# Reshaping a nanobody against a bacterial cupin protein

The nanobody in this study covered a surface near the N-terminus of a bacterial cupin type-2 domain-containing protein, where a loop of prolines and hydrophobic residues runs into a beta strand dotted with glutamates. All structures and binding effects here were computed, and none was tested in an experiment.

Target sequence: MIAASIFDLPELIPDREILEILAQSQAIRLERIISTGQTTPRGQWYDQSEFEWVILLQGFAEISYEDGSQVNLQAGDYLLILPHQKHRVEFTSNNPPCIWLAIHYR

Starting nanobody: EVQLVESGGGLVQPGGSLTLSCAASGSSGPMPNAAWYRQAPGKKRELVAGIYSNGSIKYMDSVKGRFTISRDNAKNSVYLQMNSLRAEDTAVYYCAAIIVGDRVRLYWGQGTLVTVSS

Structure prediction before any mutation:
């Protein structure tokens, strides 16, 4: 496999957030996430059993937590989301699109 | 787990033909968008042909008239018919597809080598 760039976007982008597994073992799952303005639907929260370390590599975004706290992200900013820490995406930029790298582990 | 499996690569002389196949395995949902990419040594991976849910088809300029992308939705399969092959078509060919489930996911196959040489 020749090296690839996380910044090269496929021509296959629909109007929904795209997830791509870049690497995976029993211990860890690496995903690229491409967002182009998508947000978490009103009244919904992500609630997951794994740790998620996530970095925004391109774009701008806003994440909020159930406790009312909010985080604004720009390229280079990262978060650790704990198991069952409810969160939602409030904003993702479309121009430029958001490119995220997420690492899921236990 | 969903996998895309390419087949049909091999060694062929200039002017020859090959058919590449890509099949989704596992319990996969609809595959609205799919494409063939290729990567030659020392080059970036490039789009060769794409087939999309709205019925549109896209080809890179250098393959127009020589390559034909098609799909069989019943088999969750995508094909690339390659005719009038040239040395510059030598590359590893990758299938890529969007598969819709609870989330929308992009998958890549492992690649199939096409060598055009006399």
């Amino acid at each position: 496999m020749i090296a690839a760039s996380i910044f090269d976007l496929p021509e296959l982008i629909p109007d929904r957030e795209i997830l791509e597994i870049l690497a995976q073992s029993q211990a860890i799952r690496l995903e690229r996430i491409i967002s182009t303005g998508q947000t978490t639907p009103r009244g919904q929260w992500y609630d997951q059993s794994e740790f998620e370390w996530v970095i925004l590599l391109q774009g701008f975004a806003e994440i909020s937590y159930e406790d009312g706290s909010q985080v604004n992200l720009q390229a280079g900013d990262y978060l650790l989301i704990l198991p069952h820490q409810k969160h939602r995406v409030e904003f993702t930029s479309n121009n430029p699109p958001c490119i995220w790298l997420a690492i899921h582990y236990r | 787990e969903v996998q895309l499996v390419e087949s049909g690569g091999g060694l062929v002389q200039p002017g020859g033909s090959l058919t590449l196949s890509c099949a989704a395995s596992g319990s996969s949902g609809p595959m609205p968008n799919a494409a063939w990419y290729r990567q030659a040594p020392g080059k970036k991976r490039e789009l060769v042909a794409g087939i999309y849910s709205n019925g549109s088809i896209k080809y890179m300029d250098s393959v127009k008239g020589r390559f034909t992308i098609s799909r069989d939705n019943a088999k969750n399969s995508v094909y690339l018919q390659m005719n009038s092959l040239r040395a510059e078509d030598t590359a590893v060919y990758y299938c890529a597809a969007i598969i819709v489930g609870d989330r929308v996911r992009l998958y890549w196959g492992q690649g199939t080598l096409v060598t055009v040489s006399s």

Residues are numbered sequentially along each chain, not by an antibody scheme. In the starting model, the binder's third variable loop, CDR3, lay along the strand, with Val104 and Leu106 making backbone hydrogen bonds to target Leu19. Binder Arg103, Arg105 and Lys58 formed salt bridges with target Glu17, Glu31 and Glu11, respectively, while CDR1 and CDR2 gathered around target Leu12.

Each mutant carried two binder substitutions and was compared with the parent sequence, meaning the best design up to that point.

1. Tyrosine in place of both Asp102 and Arg103 came out far behind in the prediction. These CDR3 rings found partners, Tyr102 at target Pro41 and Tyr103 at target Glu17, Leu19 and Tyr46. However, the salt bridge to Glu17 disappeared and the binder shifted, suggesting that added packing was a poor exchange for the charge pair.

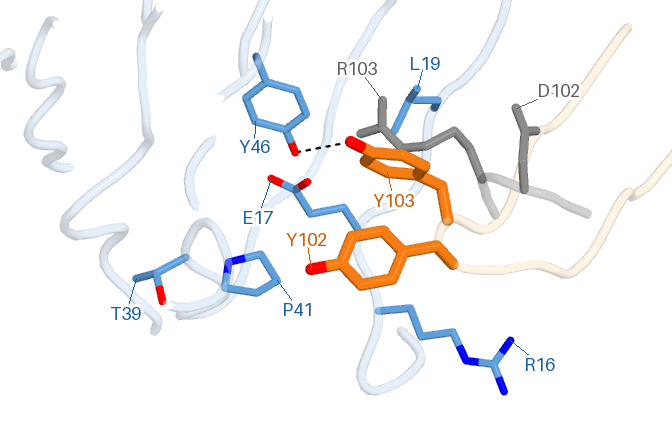
Tyrosines in place of Asp102 and Arg103 near target Glu17, Pro41 and Tyr46, with old side chains gray, new ones orange and target residues blue. The close-ups each come from a single predicted structure, whose polar contacts are dashed; the description keeps to bonds found in a majority of the models.

2. Lysine in place of Arg103, with isoleucine in place of Val104, was predicted to be very harmful. The original pair had touched target Arg16, Glu17 and Leu19. Although both substitutions were conservative, the mutant could not be placed reliably, leaving no contacts to explain the result.

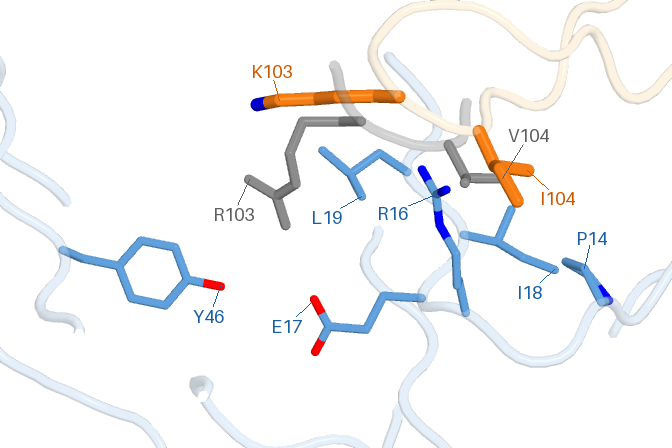
Lysine in place of Arg103 and isoleucine in place of Val104, near target Arg16, Glu17 and Leu19.

3. With lysine in place of Tyr52 and glycine in place of Arg103, the mutant came out behind. Lys52 in CDR2 still rested on target Leu12, but glycine had no side chain to reach target Glu17 or Leu19, which seems the likelier cost.

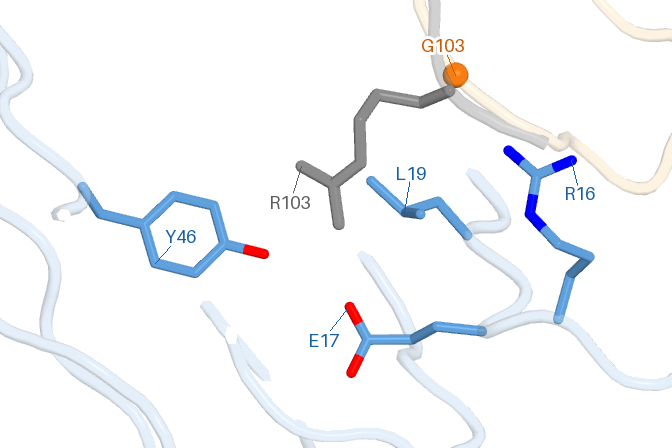
Glycine in place of Arg103, near target Glu17 and Leu19.

4. Lysine in place of Arg103 and tyrosine in place of Leu106 fell far behind in the prediction. Lysine kept the salt bridge to target Glu17, and tyrosine reached the backbone of target Leu12, while binder Asn33 and Ala35 lost hold of that leucine. Preserving the charge pair was evidently not enough.

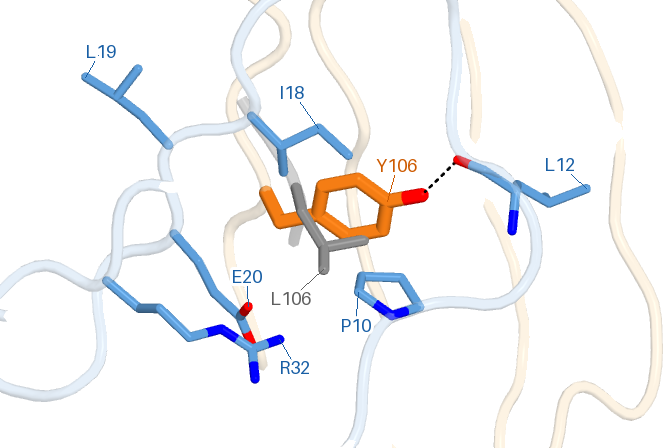
Tyrosine in place of Leu106, near target Pro10, Leu12, Ile18 and Glu20.

5. Tyrosine in place of Arg105, with isoleucine in place of Leu106, was predicted to be harmless but no improvement, so the parent sequence stayed. The binder shifted, losing the salt bridge to target Glu31 and the CDR1 contacts with target Leu12. New backbone hydrogen bonds to target Ile21 and Arg16 may have compensated.

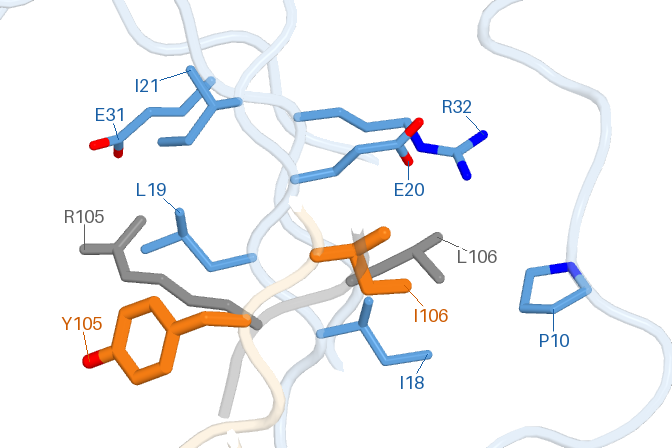
Tyrosine in place of Arg105 and isoleucine in place of Leu106, near target Leu19, Ile21 and Glu31.

6. Glutamate in place of Lys58 and tyrosine in place of Arg105 came out ahead, and both were carried forward. The salt bridges to target Glu11 and Glu31 were lost, and Glu58 in CDR2 had no lasting partner. Tyr105, however, lay across target Leu19 and Ile21 and hydrogen-bonded to Glu31. A ring with a polar tip plausibly suited this hydrophobic patch and its charged rim.

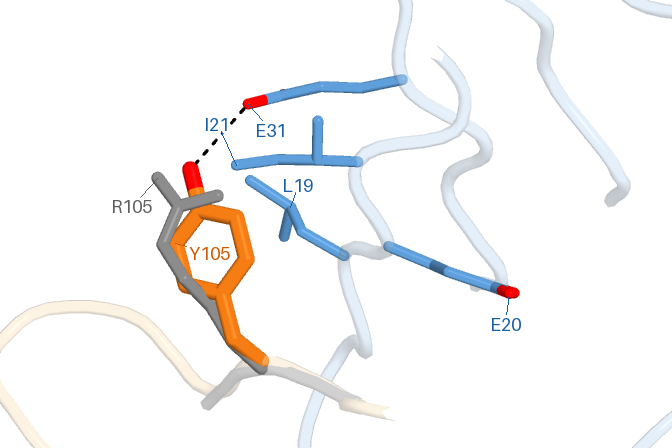
Tyrosine in place of Arg105, near target Leu19, Ile21 and Glu31.

7. The prediction put phenylalanine in place of Asn33, with leucine in place of Tyr105, far behind the new parent sequence. Phe33 in CDR1 exchanged a hydrogen bond to the target's Leu12 backbone for packing against that loop. Leu105 reached target Leu19 but neither Ile21 nor Glu31, perhaps because it was too short.

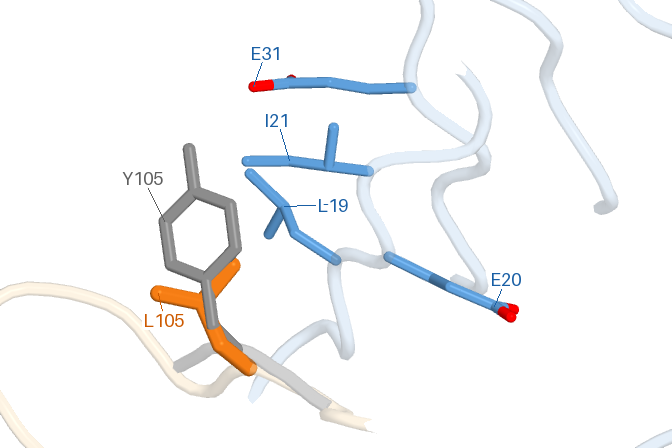
Leucine in place of Tyr105, near target Leu19, Ile21 and Glu31.

8. Tyrosine in place of Ala96 and leucine in place of Tyr105 were predicted to be very harmful. At the base of CDR3, Tyr96 met target Pro10, while binder Tyr37 lost its hydrogen bonds to target Glu11. Leu105 again touched only target Leu19, making it a shared suspect, though it was not tested alone.

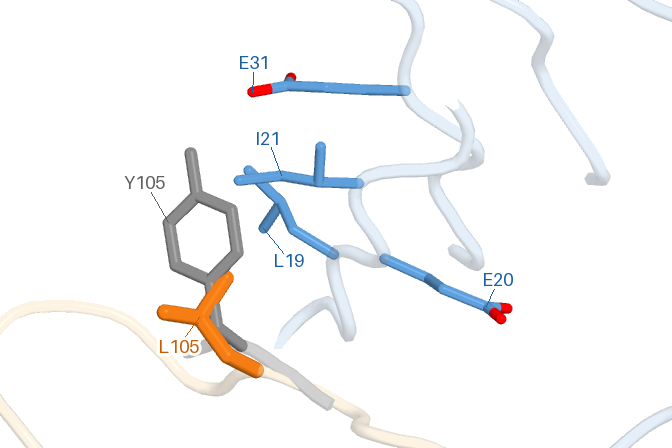
Leucine in place of Tyr105, beside target Leu19, Glu20, Ile21 and Glu31.

9. A mutant with phenylalanine in place of Arg103 and threonine in place of Leu106 came out far behind. Its position on the target was uncertain. Removing the charge facing target Glu17 and shrinking the side chain against target Pro10 could each have contributed.

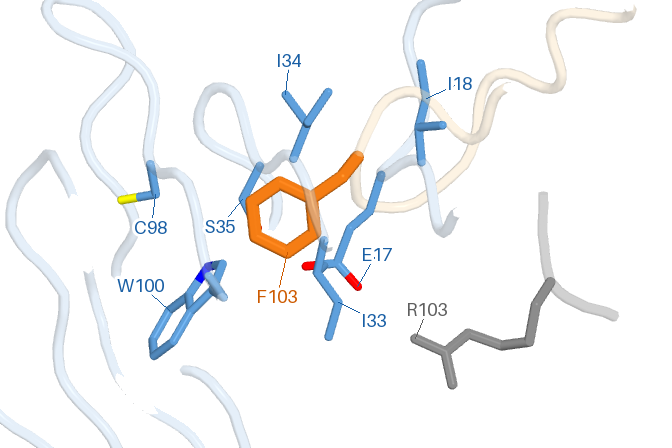
Phenylalanine in place of Arg103, overlaid on the parent pose near target Glu17 and Ile18.

10. Glutamine in place of Tyr105, with phenylalanine in place of Leu106, was predicted to be harmful. Gln105 kept only target Leu19 among the ring's former partners. Phe106 still paired with the strand through its backbone, but the binder moved and lost hydrogen bonds to target Glu11 and Leu12.

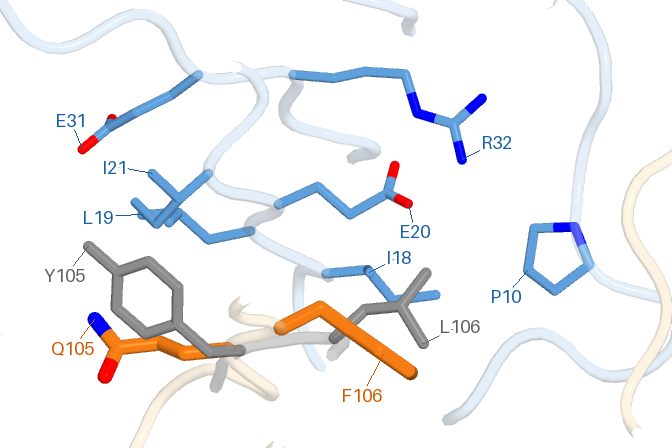
Glutamine in place of Tyr105 and phenylalanine in place of Leu106, near target Ile18, Leu19 and Ile21.

11. Histidine in place of Arg103 and phenylalanine in place of Tyr105 came out behind. Packing on target Leu19 and Ile21 survived, but the salt bridge to target Glu17 and the hydrogen bond to target Glu31 did not. At least one of those polar links probably mattered.

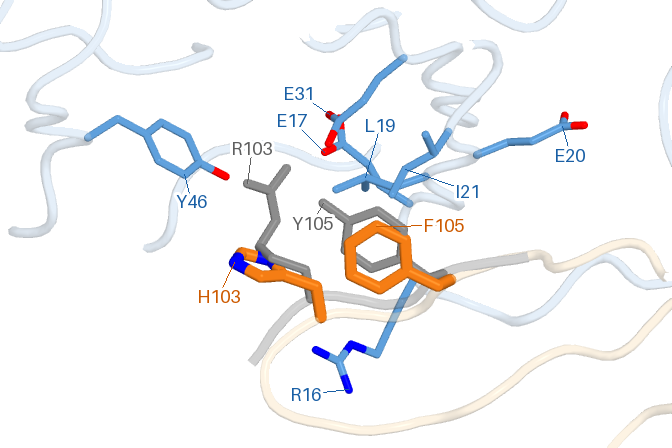
Histidine in place of Arg103 and phenylalanine in place of Tyr105, near target Glu17, Leu19 and Glu31.

12. Threonine in place of Val100 and glutamate in place of Asp102 left the prediction about level and were not kept. Both original residues had only grazed target Arg16. The backbones of binder Gly101 and Glu102 now hydrogen-bonded to it, a gain possibly offset by contacts lost at target Glu11, Leu12 and Glu31.

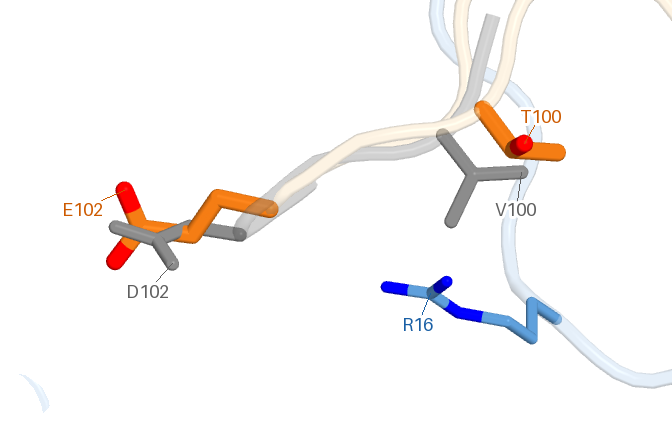
Threonine in place of Val100 and glutamate in place of Asp102, near target Arg16.

13. Tyrosine in place of Asn33, with leucine in place of Tyr52, was predicted to be helpful, and this became the parent sequence. Tyr33 gave up asparagine's hydrogen bond but spread across target Pro10, Glu11 and Leu12. Leu52 stayed on target Leu12, joined by binder Pro32. Broader cover of the loop may have outweighed the lost hydrogen bonds, including those from binder Tyr37.

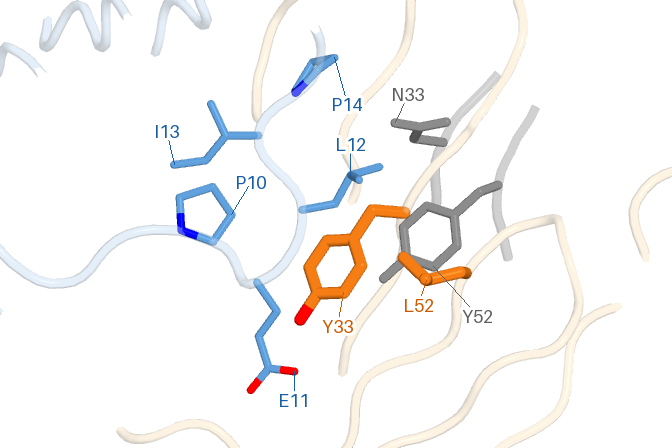
Tyrosine in place of Asn33 and leucine in place of Tyr52, near target Pro10, Glu11 and Leu12.

14. Leucine in place of Pro32 and glutamate in place of Val100 came out ahead, and both were kept. Glu100 formed a salt bridge with target Arg16, which valine had scarcely reached. Position 32 switched from target Leu12 to Pro14, where binder Tyr33 and Leu52 also settled. The gain could have come from the charge pair, the hydrophobic cluster or both.

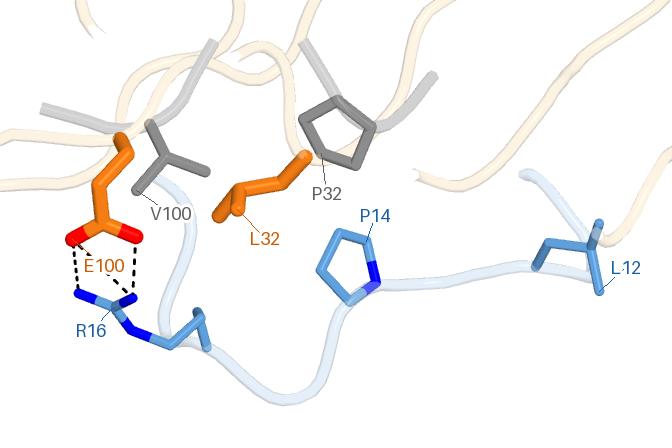
Leucine in place of Pro32 and glutamate in place of Val100, near target Leu12, Pro14 and Arg16.

15. Histidine in place of Glu58, with phenylalanine in place of Ile98, was predicted to be harmful. In the parent sequence, Glu58 now hydrogen-bonded to the backbone of target Glu11 and Leu12, and histidine lost those bonds. Phe98 in CDR3 touched more of the loop, but its bulk may have caused the shift that took binder Leu32 off target Pro14.

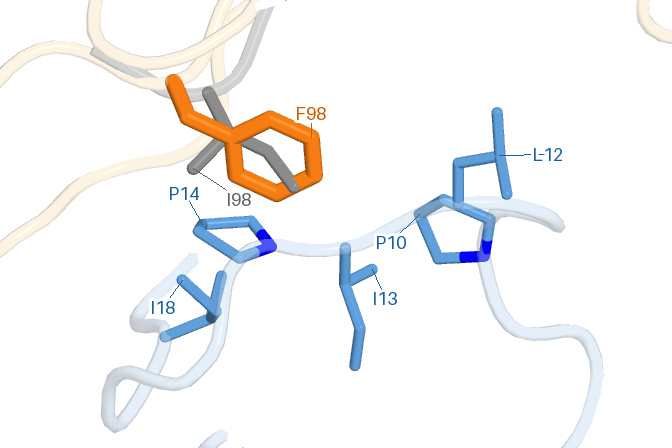
Phenylalanine in place of Ile98, near target Pro10, Ile13, Pro14 and Ile18.

16. With threonine in place of Arg103 and proline in place of Leu106, the mutant came out far behind. No dependable arrangement emerged, so only general chemistry offers a possible reason. Threonine cannot form a salt bridge with target Glu17, and proline lacks the amide hydrogen used in strand pairing.

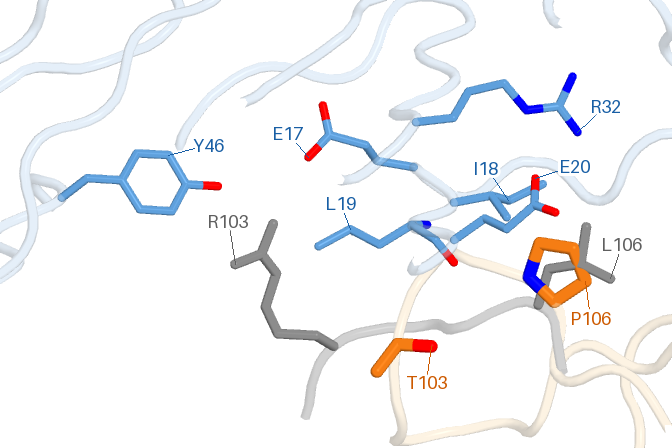
Threonine in place of Arg103 and proline in place of Leu106, overlaid on the parent pose near target Glu17, Leu19 and Glu20.

17. Lysine in place of Tyr33 and valine in place of Ile57 were predicted to be very harmful. Tyrosine had covered target Pro10, Leu12 and Pro14, whereas lysine reached only Leu12. Because Ile57 in CDR2 had hardly met the target, the missing ring seems the more likely cause.

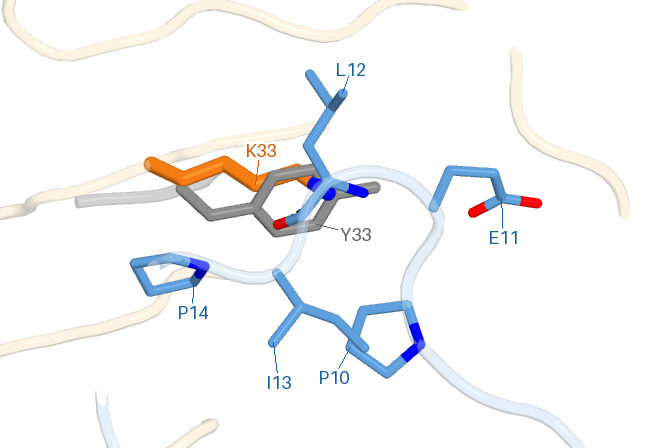
Lysine in place of Tyr33, near target Pro10, Leu12 and Pro14.

18. Valine in place of Glu58 and histidine in place of Tyr105 landed far behind in the prediction. Valine could not replace glutamate's hydrogen bonds to the target loop, and histidine kept target Leu19 but lost Ile21. The modeled grip thus appeared to loosen on both loop and strand.

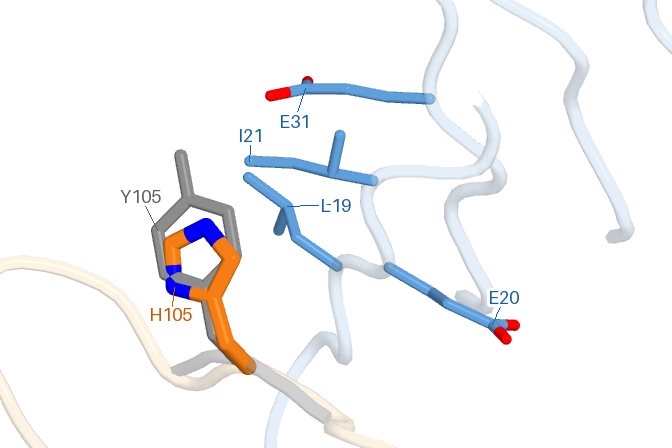
Histidine in place of Tyr105, near target Leu19 and Ile21.

19. Arginine in place of Glu58, with serine in place of Gly101, came out far behind. Arginine might seem a natural partner for target Glu11, yet it only brushed the loop, and Ser101 made no lasting contact. The binder shifted, and losing glutamate's hydrogen bonds may have cost more than relieving the charge repulsion gained.

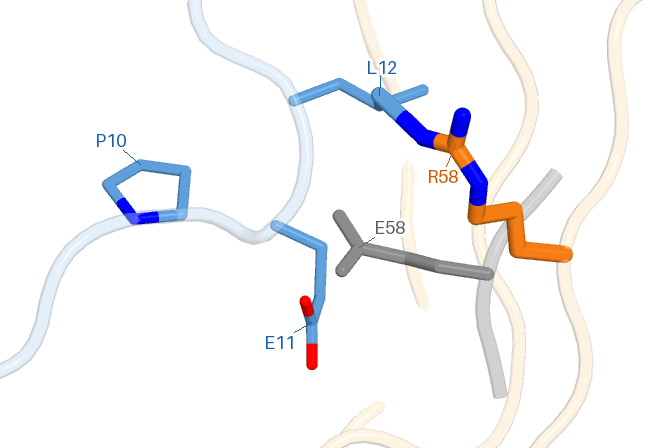
Arginine in place of Glu58, near target Pro10, Glu11 and Leu12.

The best design was mutant 14, which came out far ahead of the starting nanobody in the prediction and had a confidently modeled interface. It combined Glu58 and Tyr105, Tyr33 and Leu52, and Leu32 and Glu100.

Final nanobody: EVQLVESGGGLVQPGGSLTLSCAASGSSGPMLYAAWYRQAPGKKRELVAGILSNGSIEYMDSVKGRFTISRDNAKNSVYLQMNSLRAEDTAVYYCAAIIEGDRVYLYWGQGTLVTVSS

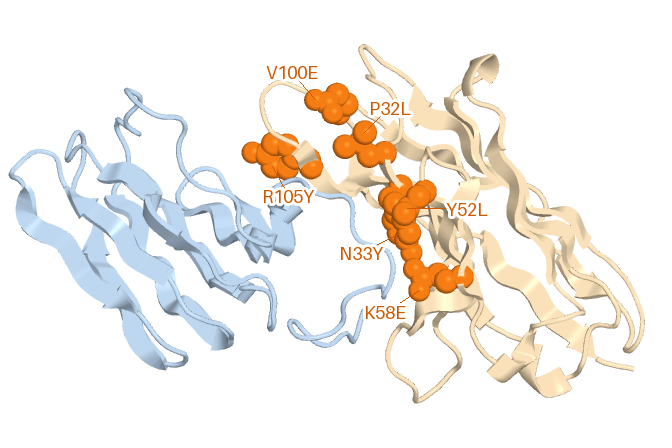
The final complex, with the target pale blue, the binder pale orange and side chains that differ from the start as orange spheres.

Along the target strand, the predictions favored backbone pairing of binder Val104 and Leu106 with target Leu19. They also favored arginine at binder position 103, facing target Glu17, and tyrosine at 105, covering target Leu19 and Ile21. That tyrosine's hydrogen bond to target Glu31 was absent from the final model.

On the target loop, the preferred binder set an aromatic Tyr33 and aliphatic Leu32, Leu52 and Ile98 around target Pro10, Leu12 and Pro14. Binder Glu100 paired with target Arg16, and binder Glu58 hydrogen-bonded to the loop backbone despite the nearby negative charge. Framework residues added contacts with the target's N-terminus.

Because substitutions came in pairs, these individual preferences remain inferences. Still, every mutant that replaced Arg103, or removed Tyr33, Glu58 or Tyr105 once installed, came out behind, as did those with an aromatic residue, threonine or proline at binder position 106. The predictions favored avoiding those changes and keeping a hydrophobic, leucine-sized side chain at 106.